# Substitutions in a minibinder against a rhodanese-like protein

The target is a rhodanese-like domain-containing protein from Thermodesulfobacteriota.

Target sequence: MAINTGDDEAIDIAIFKKIISQNPDSIQLIDVRDKDEYAAGHFKTAVNIPTDELEKQIKTLSDAKPIVFVCNTGAKSGEAYYMLQDLRPDLKKVQYLDAECTYSADSTYKIQKPK

Starting binder: DLDYLFSMSPKELEEIFSKGLMEEVKKKNPSEDDILYISYLLKQYVKTGDRMYKINLVNAIKQIMAQ

The two are predicted to dock like this:
């Protein structure tokens, strides 16, 4: 079996945690939750583009850095990933976080494997 | 001492890892997550040629080796 080369649609949770802690500026972290969910707590470097706004903004997304979509679960972030695969196949460095994420008002978060 | 890695191409880095650099890293008893992360960074650098992955990879190795 070949070494996993980044064809994975879902980023490994441990790798995501390392990126956020060590090199957060190395990715474009896009939070696809609603504005009020994002305002209540989010990953520090995340930019909010709710799913209902993403299609409108999809042409402006840059290929300069890898894109990682996050949400409360992998459902909406996975949908955002597949929307990009369909509408922007030129973007080769796209993944989503397939994890259950809990965001707290005190700016903490919890990332767990999907159920 | 590890700064020479910054000048390496994707193929050169892949080669030096297979020829012993990974063994030297493992001698420092890094966490499993650290090993996964450097393996991921190497894979992405090899796949894309994007220097960002090389820079992050070399810095992660330097942190482990400085323990």
């Amino acid at each position: 079996m070949a070494i996993n080369t980044g064809d994975d649609e879902a980023i490994d949770i441990a790798i995501f945690k390392k990126i956020i802690s060590q090199n957060p500026d190395s990715i474009q972290l896009i939070d696809v939750r609603d504005k009020d969910e994002y305002a209540a707590g989010h990953f520090k470097t995340a930019v909010n583009i709710p799913t209902d706004e993403l299609e409108k903004q999809i042409k402006t997304l840059s290929d300069a850095k890898p894109i990682v979509f996050v949400c409360n679960t992998g459902a909406k972030s996975g949908e955002a990933y597949y929307m990009l695969q369909d509408l922007r196949p030129d973007l080769k460095k796209v993944q989503y976080l397939d994890a259950e994420c809990t965001y707290s008002a005190d700016s903490t978060y919890k990332i767990q494997k999907p159920k | 001492d590890l700064d020479y890695l910054f000048s390496m191409s994707p193929k050169e880095l892949e080669e030096i890892f297979s020829k012993g650099l990974m063994e030297e890293v493992k001698k420092k008893n890094p966490s499993e997550d650290d090993i996964l992360y450097i393996s991921y960074l190497l894979k992405q650098y090899v796949k894309t040629g994007d220097r960002m992955y090389k820079i992050n990879l070399v810095n992660a190795i330097k942190q482990i080796m400085a323990q």

All structures and changes in binding described here are computed predictions, unconfirmed by measurement.

## Y37E

Does Y37E retain, exceed or fall short of the predicted binding of the starting design, the initial baseline?

It falls short. An acid replaces an aromatic ring in binder helix 4, but neither design has a reliable placement on the target, so contacts cannot explain why.

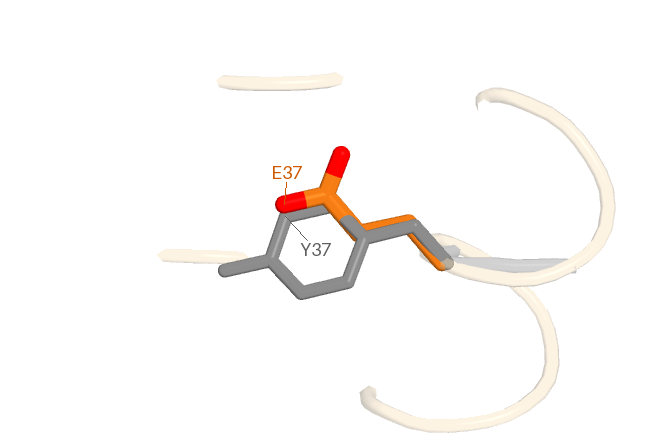
Y37E, with the old binder overlaid on the new pose: the old side chain is gray and the new orange, while target residues, blue in close-ups, are too distant to appear. In every panel, a dashed line is a polar contact in that particular model; only those that persist from model to model count as bonds in the text.

## N56E

Where does the N56E candidate land relative to the baseline?

Below it, in the prediction. Helix 5 trades a neutral amide for a negative charge, and the binder's position remains too uncertain to interpret.

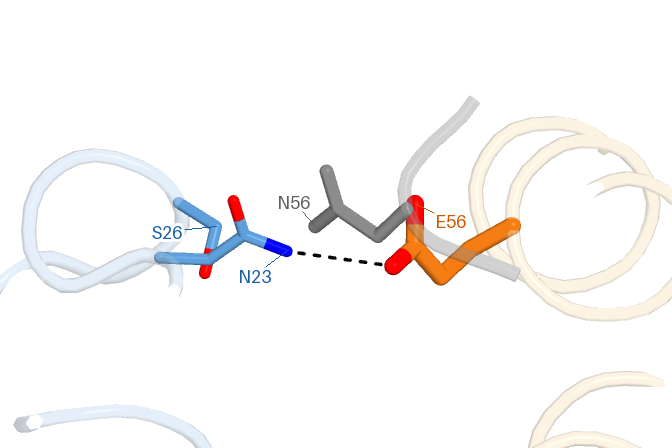
N56E beside target N23 and S26.

## Y37L+Y40F+K43R+N56D

Is predicted binding lower or higher after Y37L+Y40F+K43R+N56D?

Lower. Helix 4 loses both tyrosine hydroxyls and one ring and swaps lysine for arginine, while helix 5 gains an acid. No dependable interface emerges, and the effects cannot be separated.

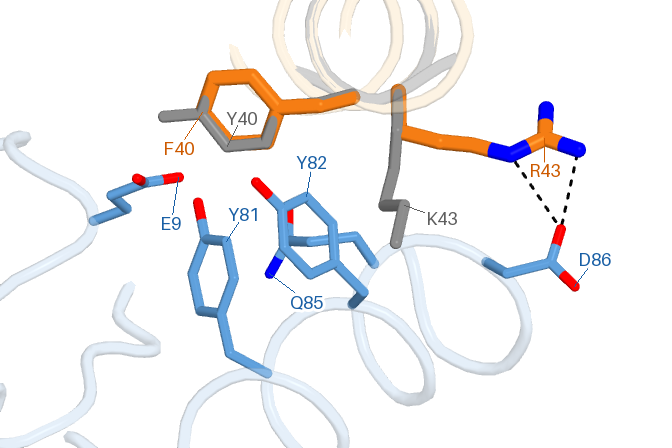
Y40F and K43R near target E9, Y81, Y82, Q85 and D86, with the old binder overlaid on the new pose.

## Y53H

Does Y53H match, beat or trail the baseline's predicted binding?

It trails. Histidine puts a smaller, more polar ring in helix 5, but there are no trustworthy contacts to compare.

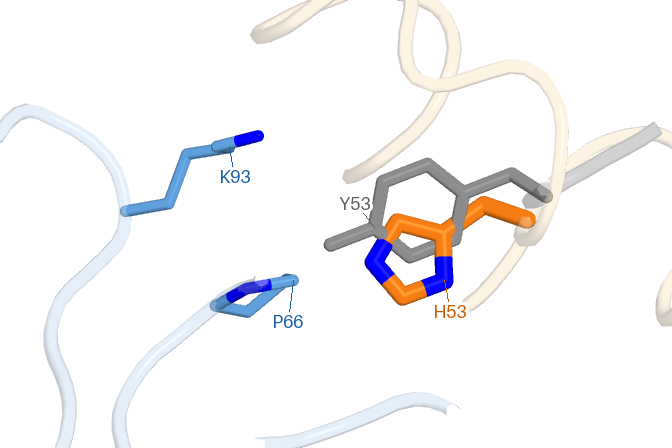
Y53H beside target P66 and K93.

## Y37R

Where is Y37R predicted to stand against the baseline?

Below it. A positive charge, like the earlier negative one, fails to settle the binder on the target. The starting design remains the baseline.

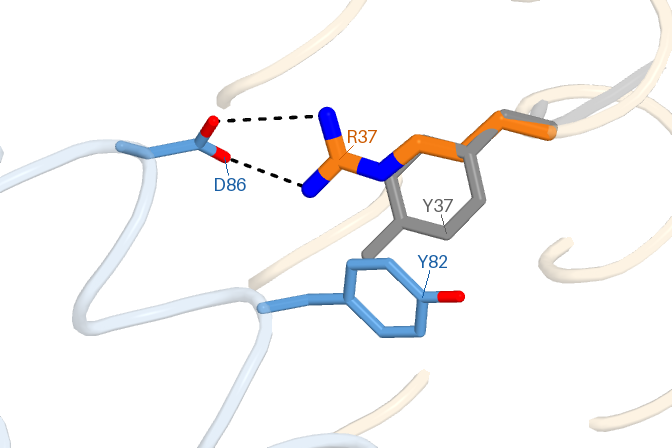
Y37R near target Y82 and D86, with the old binder overlaid on the new pose.

## T48I+M52V+N56E+A60H

Does T48I+M52V+N56E+A60H lower or raise predicted binding?

It raises it greatly, and this candidate becomes the baseline. A well-defined interface now appears. In binder helix 4, I48 rests against target K92 and K93, whose long hydrocarbon stems can accommodate a nonpolar neighbour. In helix 5, the compact V52 meets target P66, E56 hydrogen-bonds to target N23, and H60 grazes target K18.

No single substitution can take the credit. N56E alone is unfavorable, so any benefit from it presumably depends on the others.

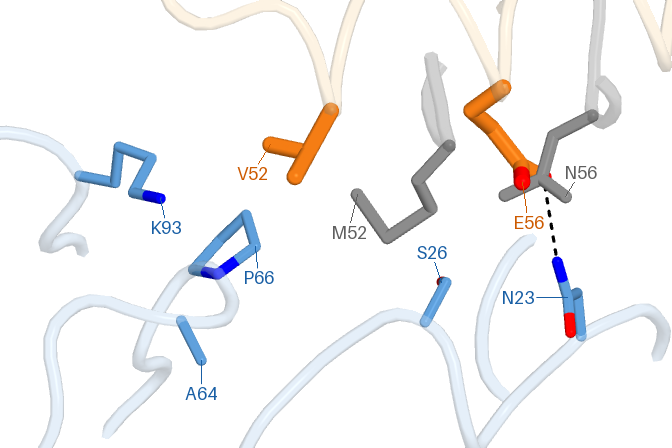
M52V and N56E among target N23, S26, A64, P66 and K93.

## L36S+S39A+D50T+E56Y

Does L36S+S39A+D50T+E56Y retain, exceed or fall short of the new baseline's predicted binding?

It falls far short. In the baseline, binder L36 lies against target I3, T5 and I15, and binder S39 brushes the first two. The binder's loop residue D50 forms a salt bridge with target K93, and its E56 bonds to target N23. The candidate has no clear placement, plausibly because it gives up a hydrophobic side chain and two acidic partners together.

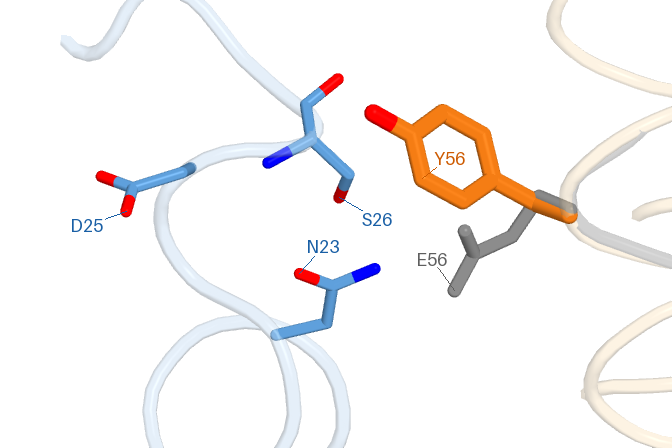
E56Y overlaid on the earlier pose, near target N23, D25 and S26.

## Y53H on the current baseline

Where does Y53H land relative to this baseline?

Far below it, by prediction. Binder Y53 nestles against target P66 and K93, whereas with histidine the pose becomes uncertain. The larger ring probably covers the proline and the lysine stem better.

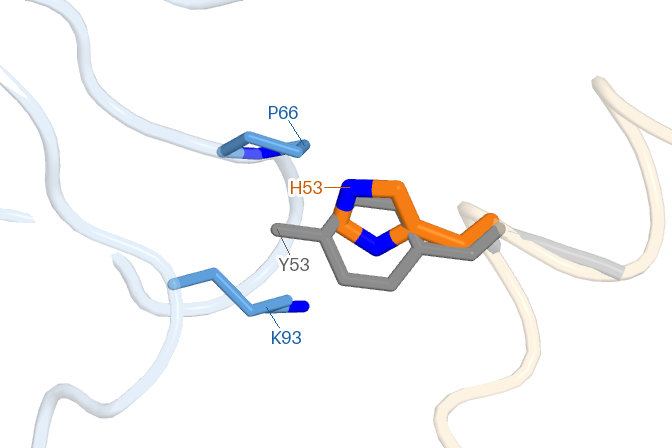
Y53H overlaid on the earlier pose, beside target P66 and K93.

## I48L

Is modelled binding lower or higher after I48L?

Higher, and L48 is carried forward. Leucine contacts target K92 and K93 just as isoleucine does, while binder K43 loses a hydrogen bond to the backbone of target G6. These contacts do not explain the gain. Leucine branches farther from the backbone, which may suit the helix or fit the lysines better.

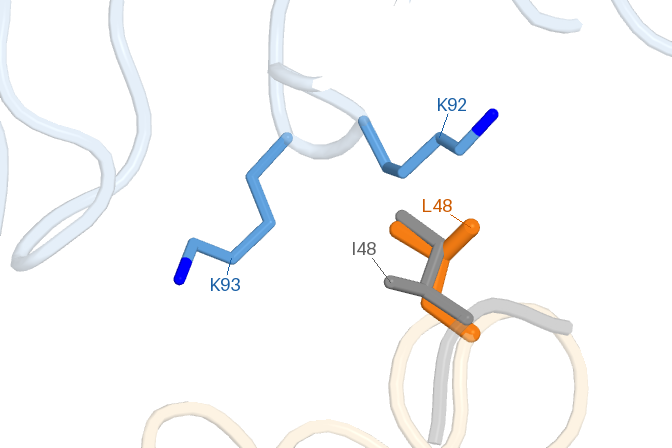
I48L beside target K92 and K93.

## D50E

Is D50E expected to match, exceed or fall short of the baseline's binding?

It falls far short. Binder D50 both touches target K93 and pairs with its charge, but the glutamate candidate cannot be placed reliably. Since the charge is unchanged, the extra length may be what suits this loop poorly.

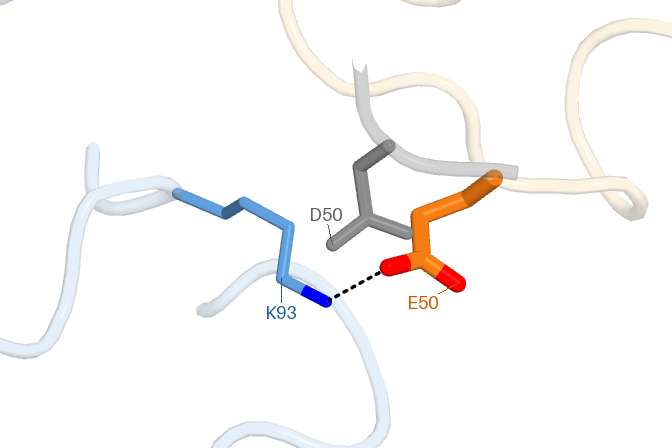
D50E beside target K93.

## I38P+L42F+L48T+Q63E

Where does the prediction put I38P+L42F+L48T+Q63E relative to the baseline?

Far below it, without a settled pose. Binder I38, L42 and Q63 have no persistent target contacts, whereas L48 leans on target K92 and K93. Threonine offers those lysines less nonpolar surface, and proline may disrupt helix 4, but neither effect is isolated.

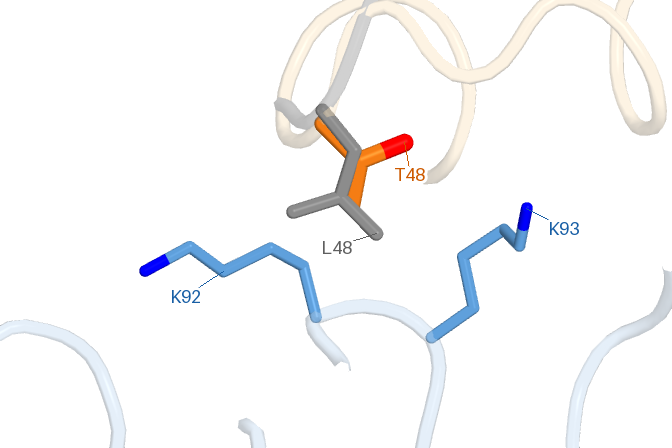
L48T overlaid on the earlier pose, beside target K92 and K93.

## D34Q

Is computed binding weaker or stronger with D34Q?

Weaker. D34, in binder helix 4, forms a salt bridge with target K18, while neutral glutamine only skims that lysine. The lost charge pairing is the likely cost.

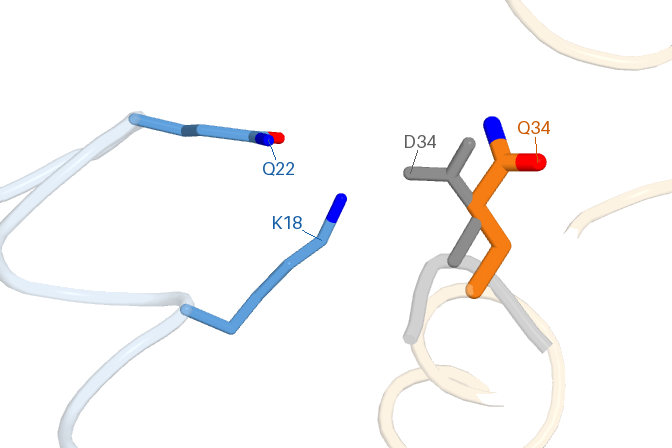
D34Q near target K18 and Q22.

## D50L

Does D50L preserve, improve or reduce the baseline's predicted binding?

It reduces it sharply, and the pose becomes unreliable. Leucine might lie along target K93, but it cannot replace aspartate's salt bridge. Taken with D50E, this suggests that both charge and size matter here.

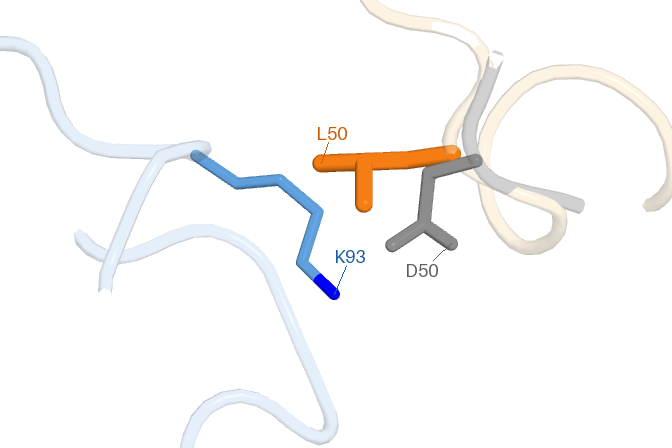
D50L overlaid on the earlier pose, beside target K93.

## D34L+L48M+Y53H+E56D

Where does D34L+L48M+Y53H+E56D land against the baseline?

It is predicted far below, with no well-defined interface. The candidate removes the acid paired with target K18, alters the side chains covering target P66, K92 and K93, and shortens the one reaching target N23. Y53H is damaging alone and may contribute, though the individual shares are unknown.

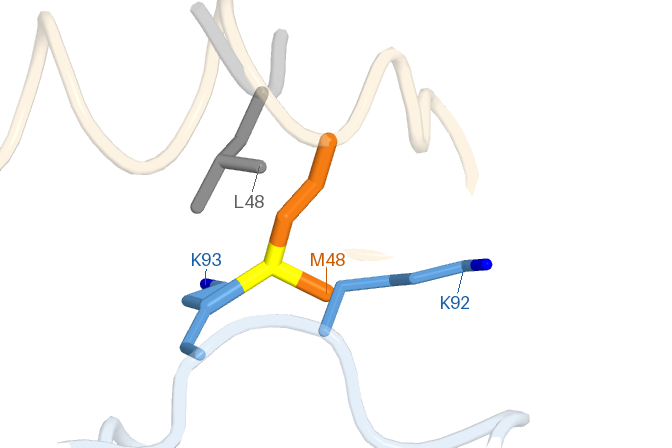
L48M beside target K92 and K93.

## K47R+V52K+Y53E+E56D

Is expected binding lower or higher after K47R+V52K+Y53E+E56D?

Much lower, and the binder's placement is again unclear. In the baseline, binder K47 forms a salt bridge with target D8, binder V52 and Y53 cover target P66, and binder E56 bonds to target N23. Arginine and aspartate preserve their positions' charges, so the new charges around the nonpolar proline are plausible, unproven culprits.

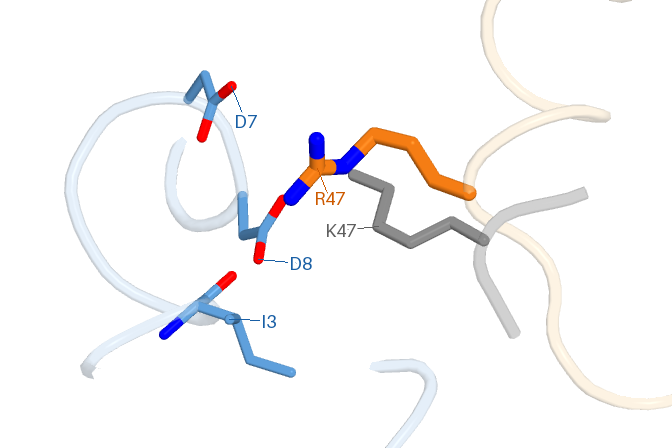
K47R overlaid on the earlier pose, near target I3, D7 and D8.

## S39N

Does S39N retain, exceed or fall short of the baseline's modelled binding?

It exceeds it, and N39 joins the baseline. Neither serine nor the larger asparagine keeps a steady contact with the target from this helix 4 position, so the contacts leave the gain unexplained.

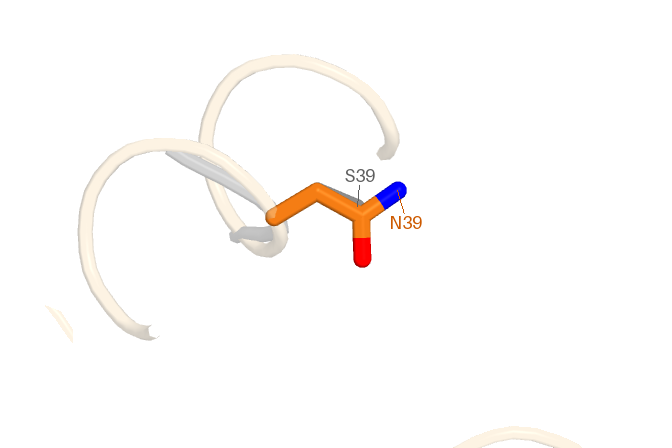
S39N, with no target residue near enough to draw.

## H60Q

Where is H60Q predicted to land relative to the updated baseline?

Below it. Both side chains hydrogen-bond from helix 5 to target Q22, so that contact does not account for the difference. The more flexible glutamine may be costlier to hold in place.

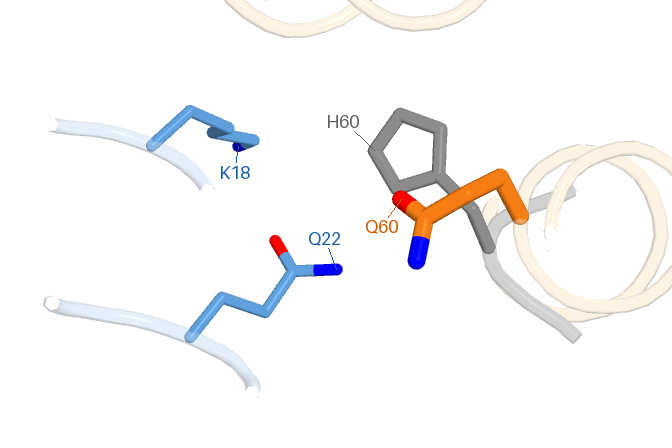
H60Q near target K18 and Q22.

## Y37E on the current baseline

Is predicted binding lower or higher when this baseline takes Y37E?

Far lower, with no dependable pose. Binder Y37 lies across I15, K18 and I19 on a target helix. Glutamate is probably a poor partner for the two isoleucines, a reading consistent with both charged substitutions faring worse in the starting design.

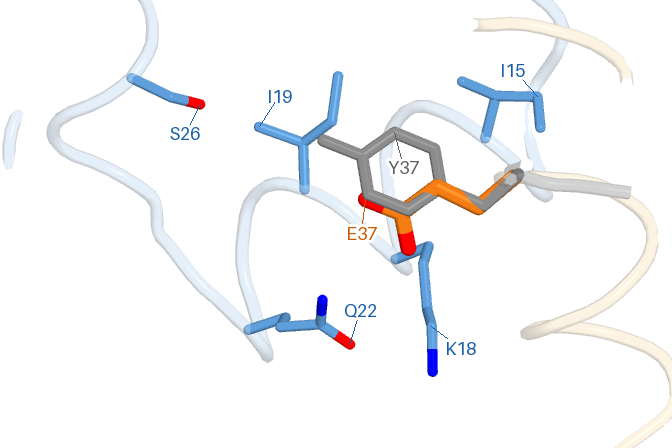
Y37E overlaid on the earlier pose, near target I15, K18, I19, Q22 and S26.

## D50E on the current baseline

With binder N39 present, does D50E match, beat or trail the baseline's predicted binding?

It trails by a wide margin. This time glutamate keeps both the packing and the salt bridge with target K93. Aspartate's closeness to the like-charged target D63 is gone, and binder V52 gains contact with target K93. Nothing in these contacts explains the drop, although the longer side chain may strain the loop.

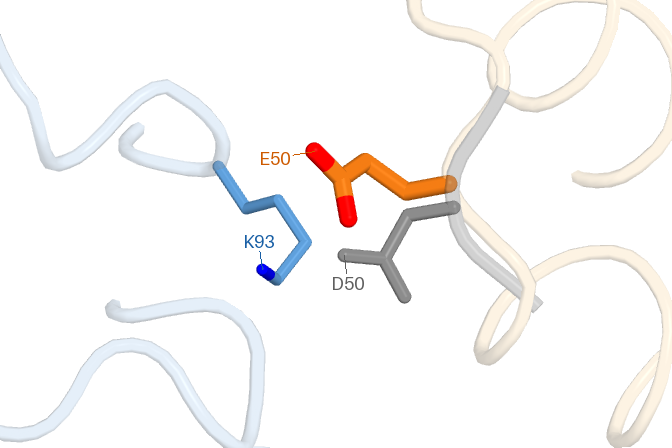
D50E beside target K93.

## T48L+M52V+N56E+A60H+S39N

The best design carries these five substitutions and is predicted to bind far better than the start, through a well-defined interface.

Final binder: DLDYLFSMSPKELEEIFSKGLMEEVKKKNPSEDDILYINYLLKQYVKLGDRVYKIELVNHIKQIMAQ

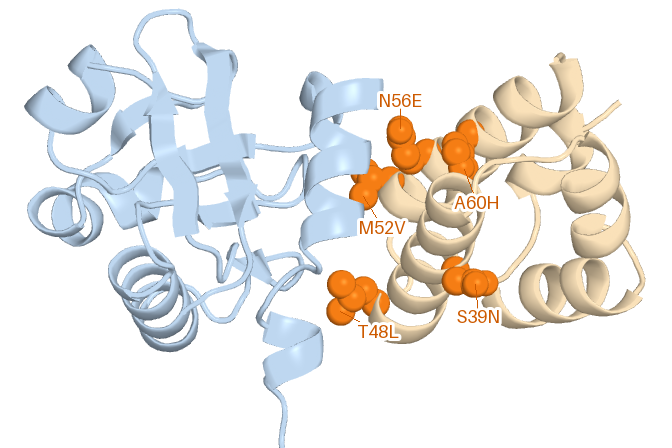
The final complex, with the target pale blue, the binder pale orange and side chains that differ from the start as orange spheres.

The predictions favor aromatic and aliphatic side chains over two target patches. On one, binder Y37 covers target I15, K18 and I19, while binder Y40, never varied alone, meets target I11 and I15 and hydrogen-bonds to target Q95. On the other, binder L48, V52 and Y53 cover target P66, K92 and K93, with leucine preferred to isoleucine at 48.

Around these patches, the favored design pairs charges: binder D34 with target K18, binder K47 with target D8, and binder D50 with target K93. Binder E56 and H60 add hydrogen bonds to target N23 and Q22, respectively, and asparagine is favored at binder position 39 without a steady contact.

In the binder, the predictions argue against a charge at 37, histidine at 53, glutamine at 34 or 60, and either a longer acid or leucine at 50. Keeping a contact's chemistry does not guarantee keeping the predicted binding.